Designing a minibinder against a pentapeptide repeat protein

The target is a pentapeptide repeat-containing protein from Dadabacteria bacterium.

Target sequence: MRFTYFCPRLRFSDYHWRWDAVADSEHVSKVQEGTAAWNRWREEEPDVIPDLGWANLNGINLDGAVFAKSALKLAFCKGCSMVGADFSEANMRGVNLEGCDLRGAVFRSANLEGAHMLGADLTGADFAGANLKLANFDGAVLRDANLRGAKKLRASQLFHLKELGNLNVSDEILEKVKTQSPHLFE

Starting binder: MNAAEKFLEEGDYSSEAIFSLANYINEKGYREIAGAILENWLEKPEDNPEEFEEEARSLAREFLELERKQ

Predicted structure:
Amino acid sequence: MRFTYFCPRLRFSDYHWRWDAVADSEHVSKVQEGTAAWNRWREEEPDVIPDLGWANLNGINLDGAVFAKSALKLAFCKGCSMVGADFSEANMRGVNLEGCDLRGAVFRSANLEGAHMLGADLTGADFAGANLKLANFDGAVLRDANLRGAKKLRASQLFHLKELGNLNVSDEILEKVKTQSPHLFE
Amino acid sequence: MNAAEKFLEEGDYSSEAIFSLANYINEKGYREIAGAILENWLEKPEDNPEEFEEEARSLAREFLELERKQ
């Protein structure tokens, strides 16, 4: 049995997320085997809710992985390839997706509050119904992405995109972005 | 200086600084501290930023203390 370091100032009642945020080590091992093994496990165990909270998944290839309804709160996924991955209804609060390739990823009804998507390629991604409160899109590519129906999105979250060509978002938000960041419409 | 020491010196509490600090601490193997830093940021009070900032500094110092003991 290996000792783990604990922060003595973390109290269970004050941080109930501790139980939800600690990844299941077997689930982390399965996802690290790659998409094919992961998706097969998801088909074989459809009633299991994957728990990858706080997991360190930086830099791996998870193209096409099915993370629907999975727990990914506070997971570290910096620099991953996740082309076409399905995050529908996933809990992704505070997830680190910095620099990810997320082209065509599906985030329908996902919780992305505080998600860090700095510099991610989100071309063609679908955020319908997603909670985007405090999500960071700075430097991201949102070409052909769908933000219509997203919740808690503010126009200011889109002022520092790398690219937004053909972005599907409300006219109100789009006009504010055009006013504040006209270079994105050249 | 390492990223935690730089964080304590600079006093930058932007999302970018907080996520960079947490990722560094996570890569060093201190997932619980890294997670606590991000949870503190997610739950930060709008009307009292000093509580959020002090907790972030406290967690960074705890990481440095644990690293010093090796």

All structures and outcomes here are computed, and none has been checked by experiment.

Round 1 combines F19H, N26T and E39L, a predicted large regression from the starting design. Originally, binder Phe19 rests against target Gly94, Asn96 and His116, binder Asn26 touches target Phe76, and binder Glu39 forms a salt bridge with target Lys73. Leucine cannot keep that bridge, but the variant has no reliable pose, so its new contacts are unknown.

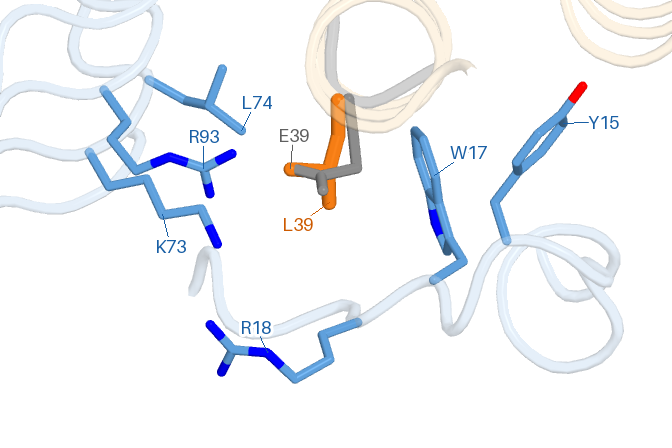
E39L near target Lys73 and Leu74, with the old side chain gray, the new one orange and target residues blue. In every panel, a dashed line is a polar contact in that particular model; the description keeps to bonds found in a majority of the models.

In round 2, if the binder is given N26D, E43A and L66H, it is predicted to bind worse. Aspartate brings a charge to the position beside target Phe76, alanine cannot replace the salt bridge to target Arg93, and histidine replaces a leucine lying against target Tyr5. Any of these could matter, and the pose is too uncertain to say which.

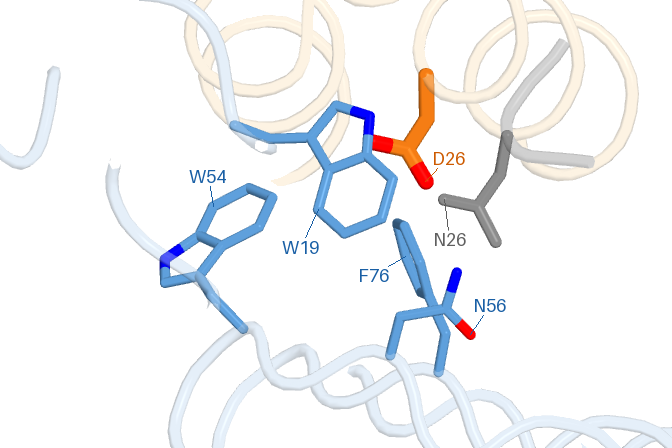
N26D with target Trp54, Asn56 and Phe76.

With S15M, E27R and L59F in round 3, predicted binding comes out much weaker. The original residues only graze the target: binder Ser15 at His116 and Asn136, Glu27 at Asn58, and Leu59 at Cys7 and Arg9. All three replacements are larger and might crowd the interface, but no dependable pose emerges to explain the loss.

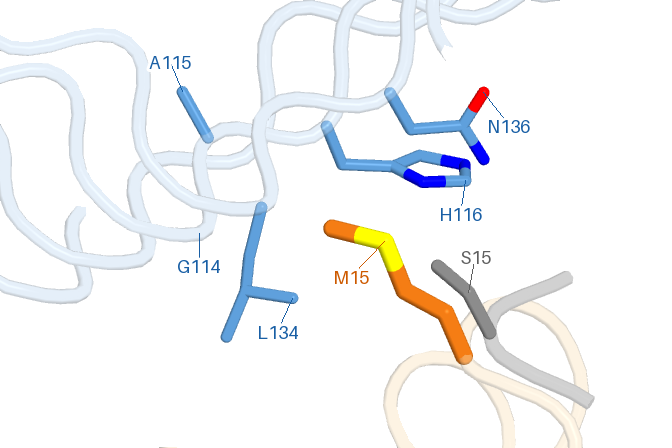
S15M with target His116, Leu134 and Asn136.

In round 4's variant, F19L, N23G and A34V, the modelled interaction is greatly weakened. It gives up the aromatic ring near target His116 and the side chain that hydrogen-bonds to target Asn58, and adds bulk beside target Phe76. Glycine and valine also suit helices poorly. With the binder's placement uncertain, these remain possible causes only.

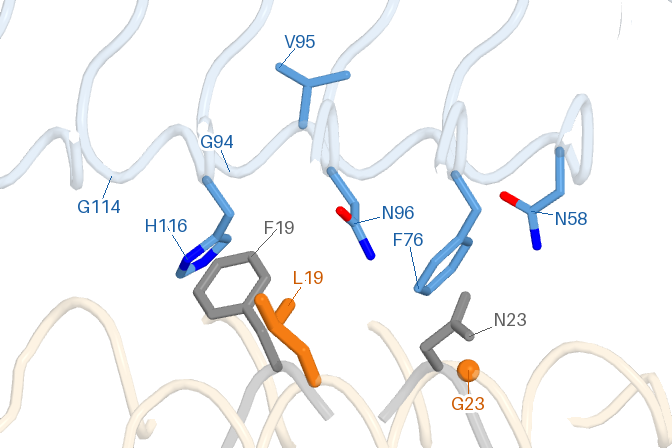
F19L and N23G with target Asn58, Gly94, Asn96 and His116.

Round 5 tests N26R alone, and the computed verdict is a loss. Like asparagine, the arginine touches target Phe76, and it also reaches target Asn56 and hydrogen-bonds to the backbone of target Trp54. Binder Arg31 gains contact with target Trp19, while binder Asn23 loses its hydrogen bond to target Asn58. That loss may contribute, but the contacts do not clearly explain the result.

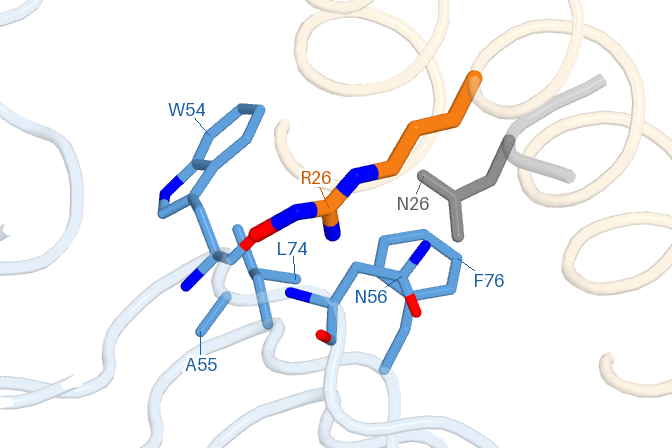
N26R with target Trp54, Asn56 and Phe76.

Given F19Q, E43W and E55Y in round 6, the model expects sharply diminished binding. A polar side chain replaces binder Phe19, and neutral aromatics replace the glutamates paired with target Arg93 and Arg9. Losing two salt bridges is plausibly costly, though no trustworthy pose is available.

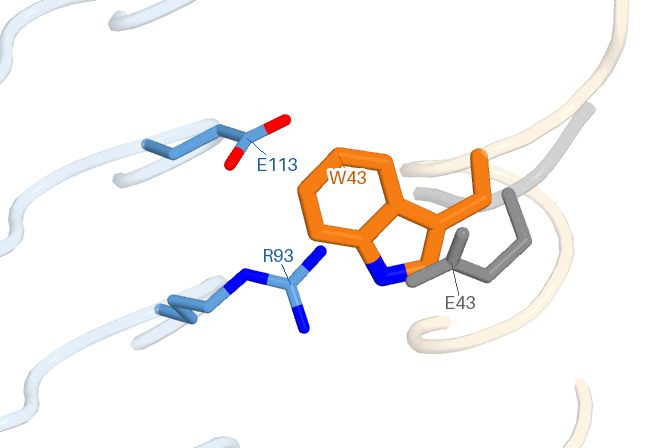
E43W near target Arg93 and Glu113, with the variant laid onto the earlier design's pose.

Round 7 brings N26R, G35R and E55L, a predicted improvement that becomes the working design. Binder Gly35 hardly reached the target, whereas Arg35 lies against target Trp19 and Trp54, whose rings suit its long chain and flat, charged tip. Binder Leu55 trades the salt bridge with target Arg9 for hydrophobic contact with target Phe6, and binder Arg26 keeps the contact with target Phe76. The pose shifts, bringing binder Leu38 onto target Trp54 and binder Leu42 onto target Leu74. Since N26R alone was unfavorable, the gain presumably needs at least one of its companions.

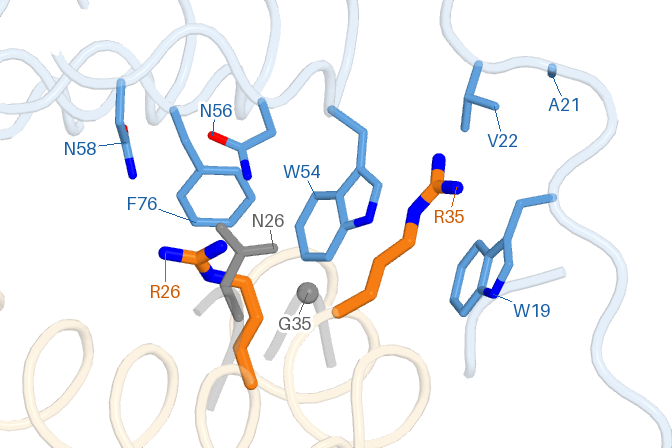
G35R and N26R with target Trp19, Trp54 and Phe76.

With S58W, E62W and L66H in round 8, the binder is expected to bind worse than the working design. Binder Ser58 touched target Phe6, and binder Glu62 made a salt bridge to target Arg11 and a hydrogen bond to the backbone of target Phe12. In a shifted pose, both tryptophans meet target Phe3, while binder position 66 still has no stable contact. Binder Glu32 and Ile33 also leave target Phe12, so the new aromatic packing apparently does not repay what is lost.

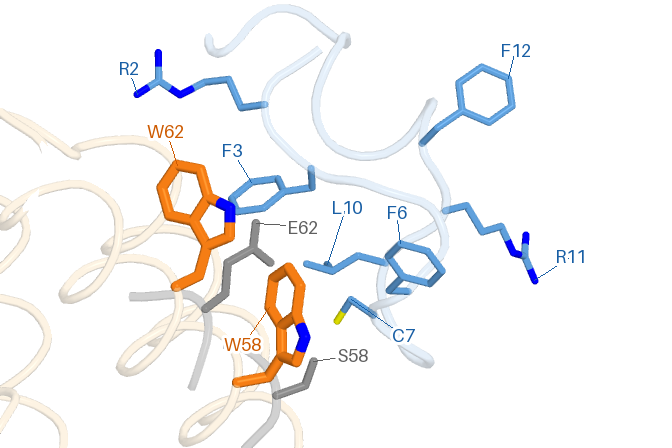
E62W and S58W with target Phe3, Phe6, Arg11 and Phe12.

With E32Q, I33R and A36T in round 9, computed binding comes out far weaker. All three original residues sat against target Phe12, with binder Ala36 also touching target Trp17. After the pose shifts, binder Gln32 and Thr36 merely brush Phe12, and binder Arg33 has no lasting contact. This aromatic patch seems poorly served by a charge replacing isoleucine and a branched, polar group replacing alanine.

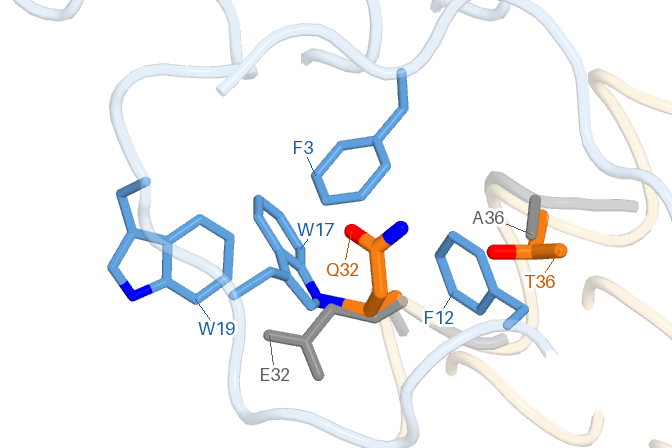
E32Q and A36T with target Phe12 and Trp17.

In round 10's variant, E39S, N40I and E62V, the predicted interaction is severely weakened. Binder Glu39 had salt bridges to target Arg2 and Lys73, binder Asn40 a hydrogen bond to the backbone of target Phe3, and binder Glu62 its links to target Arg11 and Phe12. The replacements cannot form those salt bridges, a plausible cause, but the pose is unresolved.

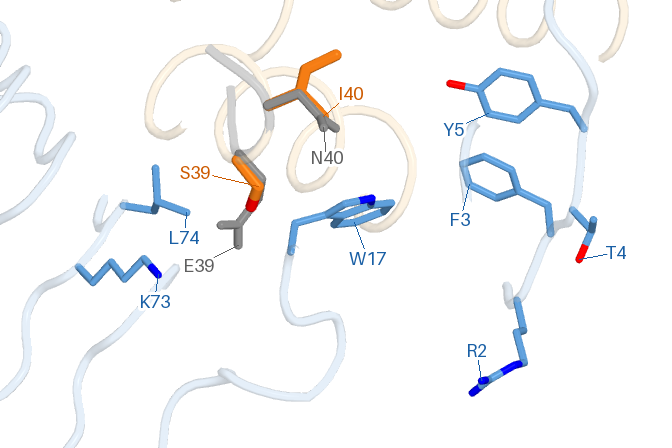
E39S and N40I with target Arg2, Phe3 and Lys73.

Round 11 tests E16A, N23S and N40A. The computed verdict is a gain, and all three enter the working design. Binder Glu16 sat near target Asp138, and alanine removes that like-charge pairing. Binder Ser23, like the asparagine, only skims target Phe76 and Asn96. Binder Ala40 exchanges the hydrogen bond to target Phe3 for contact with target Phe6, and binder Arg26 now hydrogen-bonds to the backbone of target Trp54. Relief of repulsion is a reasonable explanation, although no mutation is isolated.

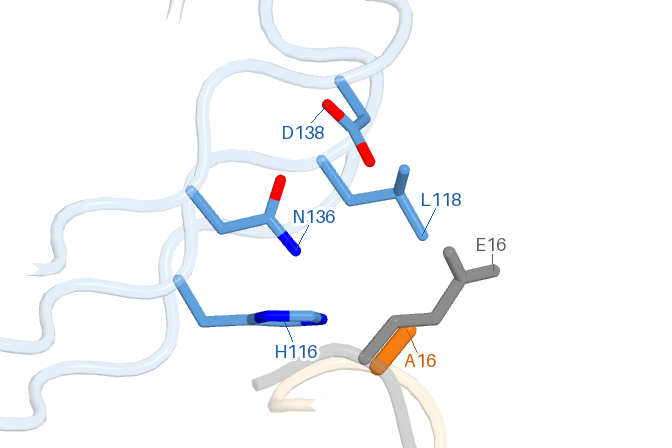
E16A with target His116, Asn136 and Asp138.

Given R31D alone in round 12, the model expects greatly improved binding, and the mutation is kept. Binder Arg31 scarcely touched target Trp54, whereas Asp31 sits against it and forms a hydrogen bond, as suits a carboxylate beside the indole NH. Binder Ala34 also settles onto Trp54, and binder Ser23 gains a hydrogen bond to target Lys78. This closer fit appears to outweigh losses elsewhere, including the salt bridge from binder Glu65 to target Arg11.

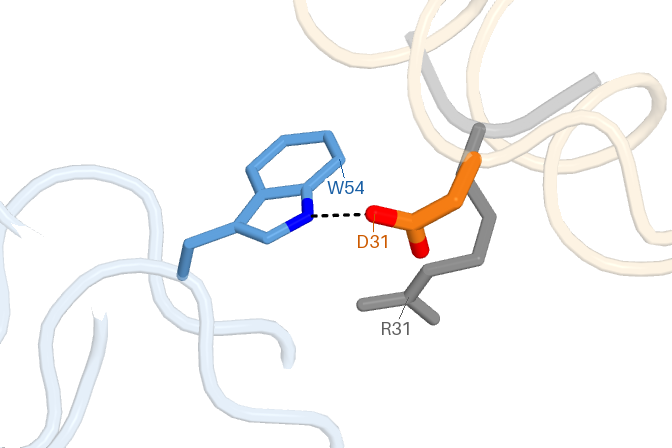
R31D with target Trp54.

Round 13 combines A16E, R26N and R35V, a predicted large regression. Binder Glu16 again sits near target Asp138. Binder Asn26 keeps target Phe76 but loses Trp54 and Asn56, while binder Val35 touches target Trp54 and Leu74 but gives up Trp19 and a hydrogen bond to the backbone of Ala21. The pose shifts, and binder Asp31 and Ala34 leave Trp54. The arginines may help hold that arrangement, though the restored repulsion could also contribute.

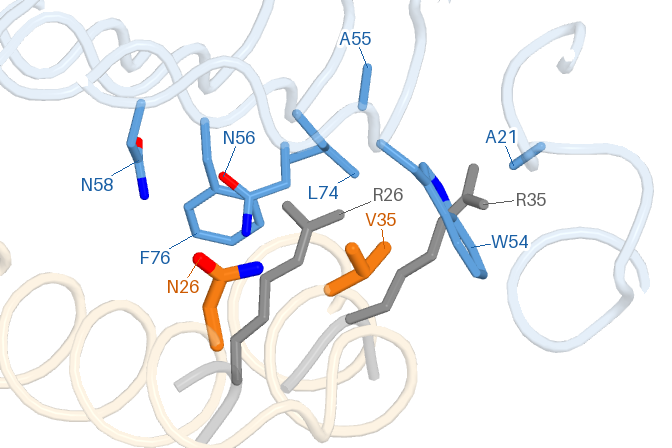
R26N and R35V with target Ala21, Trp54, Asn56 and Phe76.

If given R26Y, E46Y and L59F in round 14, the binder is predicted to bind much worse. Binder Tyr46 makes firmer contact with target Lys133, and binder Phe59 extends the leucine's contact with target Phe12 to Arg11 and Tyr15. Binder Tyr26, however, keeps target Asn56 and Phe76 while losing Trp54. The hydrogen bonds from binder Asp31 and Ser23 disappear too, suggesting that extra packing elsewhere is a poor substitute.

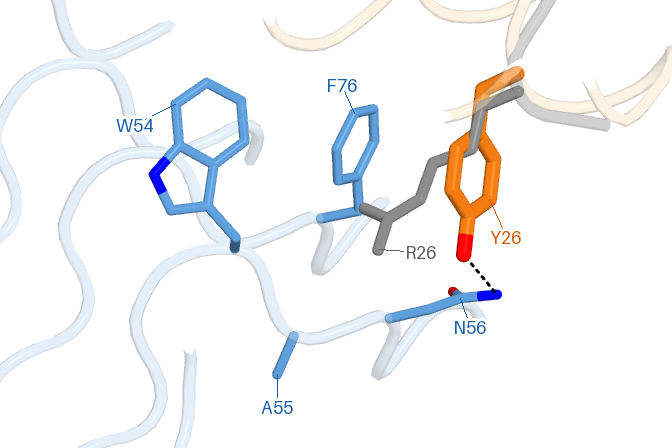
R26Y with target Trp54, Asn56 and Phe76.

With F19N, R35M and L59V in round 15, predicted binding comes out far weaker. Binder Asn19 retains target His116 but loses Gly94 and Asn96. Binder Met35 still lies on both target tryptophans but lacks arginine's hydrogen bond to target Ala21, and binder Val59 still touches target Phe12. Binder Ser15, Ser23 and Asp31 also lose their hydrogen bonds, so nonpolar contact with the tryptophans appears insufficient on its own.

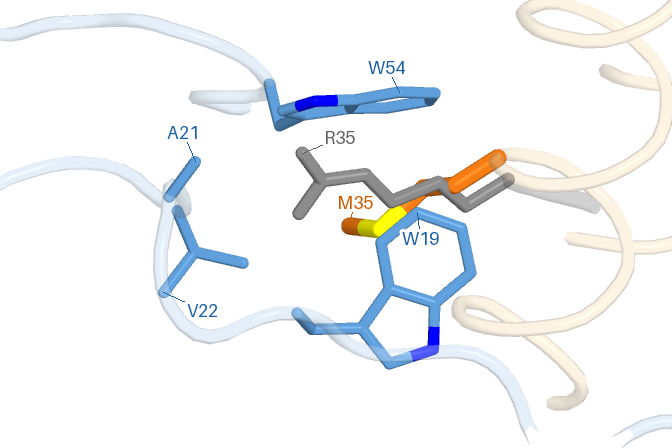
R35M with target Trp19, Ala21 and Trp54.

The best design is the one from round 12, carrying E16A, N23S, N26R, R31D, G35R, N40A and E55L. It has a confidently modelled interface and is predicted to bind far better than the start.

Final binder: MNAAEKFLEEGDYSSAAIFSLASYIREKGYDEIARAILEAWLEKPEDNPEEFEELARSLAREFLELERKQ

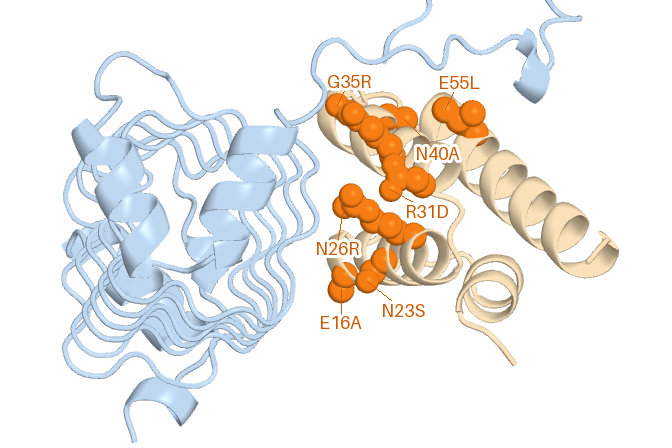
The final complex, with the target pale blue, the binder pale orange and side chains that differ from the start as orange spheres.

The predictions favor a binder that surrounds target Trp54 with both packing and hydrogen bonds. The clearest evidence is for aspartate at binder position 31. Arginines at 26 and 35 add hydrogen bonds to the target backbone, although Arg26 was unfavorable alone, and binder Ala34 and Leu38 complete the packing. Further out, the favored design has binder Phe19 against target Gly94, Asn96 and His116, serines at 15 and 23 bonding to target Asn136 and Lys78, and glutamates at 39 and 43 pairing with target Lys73 and Arg93. Binder Ala36 fits against target Trp17 and Trp19, and leucines at 55 and 59 meet target Tyr15 and Phe12.

The predictions disfavor an acidic residue near target Asp138, replacing binder Phe19, and trading hydrogen bonds or the salt bridges to target Lys73 and Arg93 for bulk. These cautions come from combined mutations, so they are less certain than the preference for Asp31.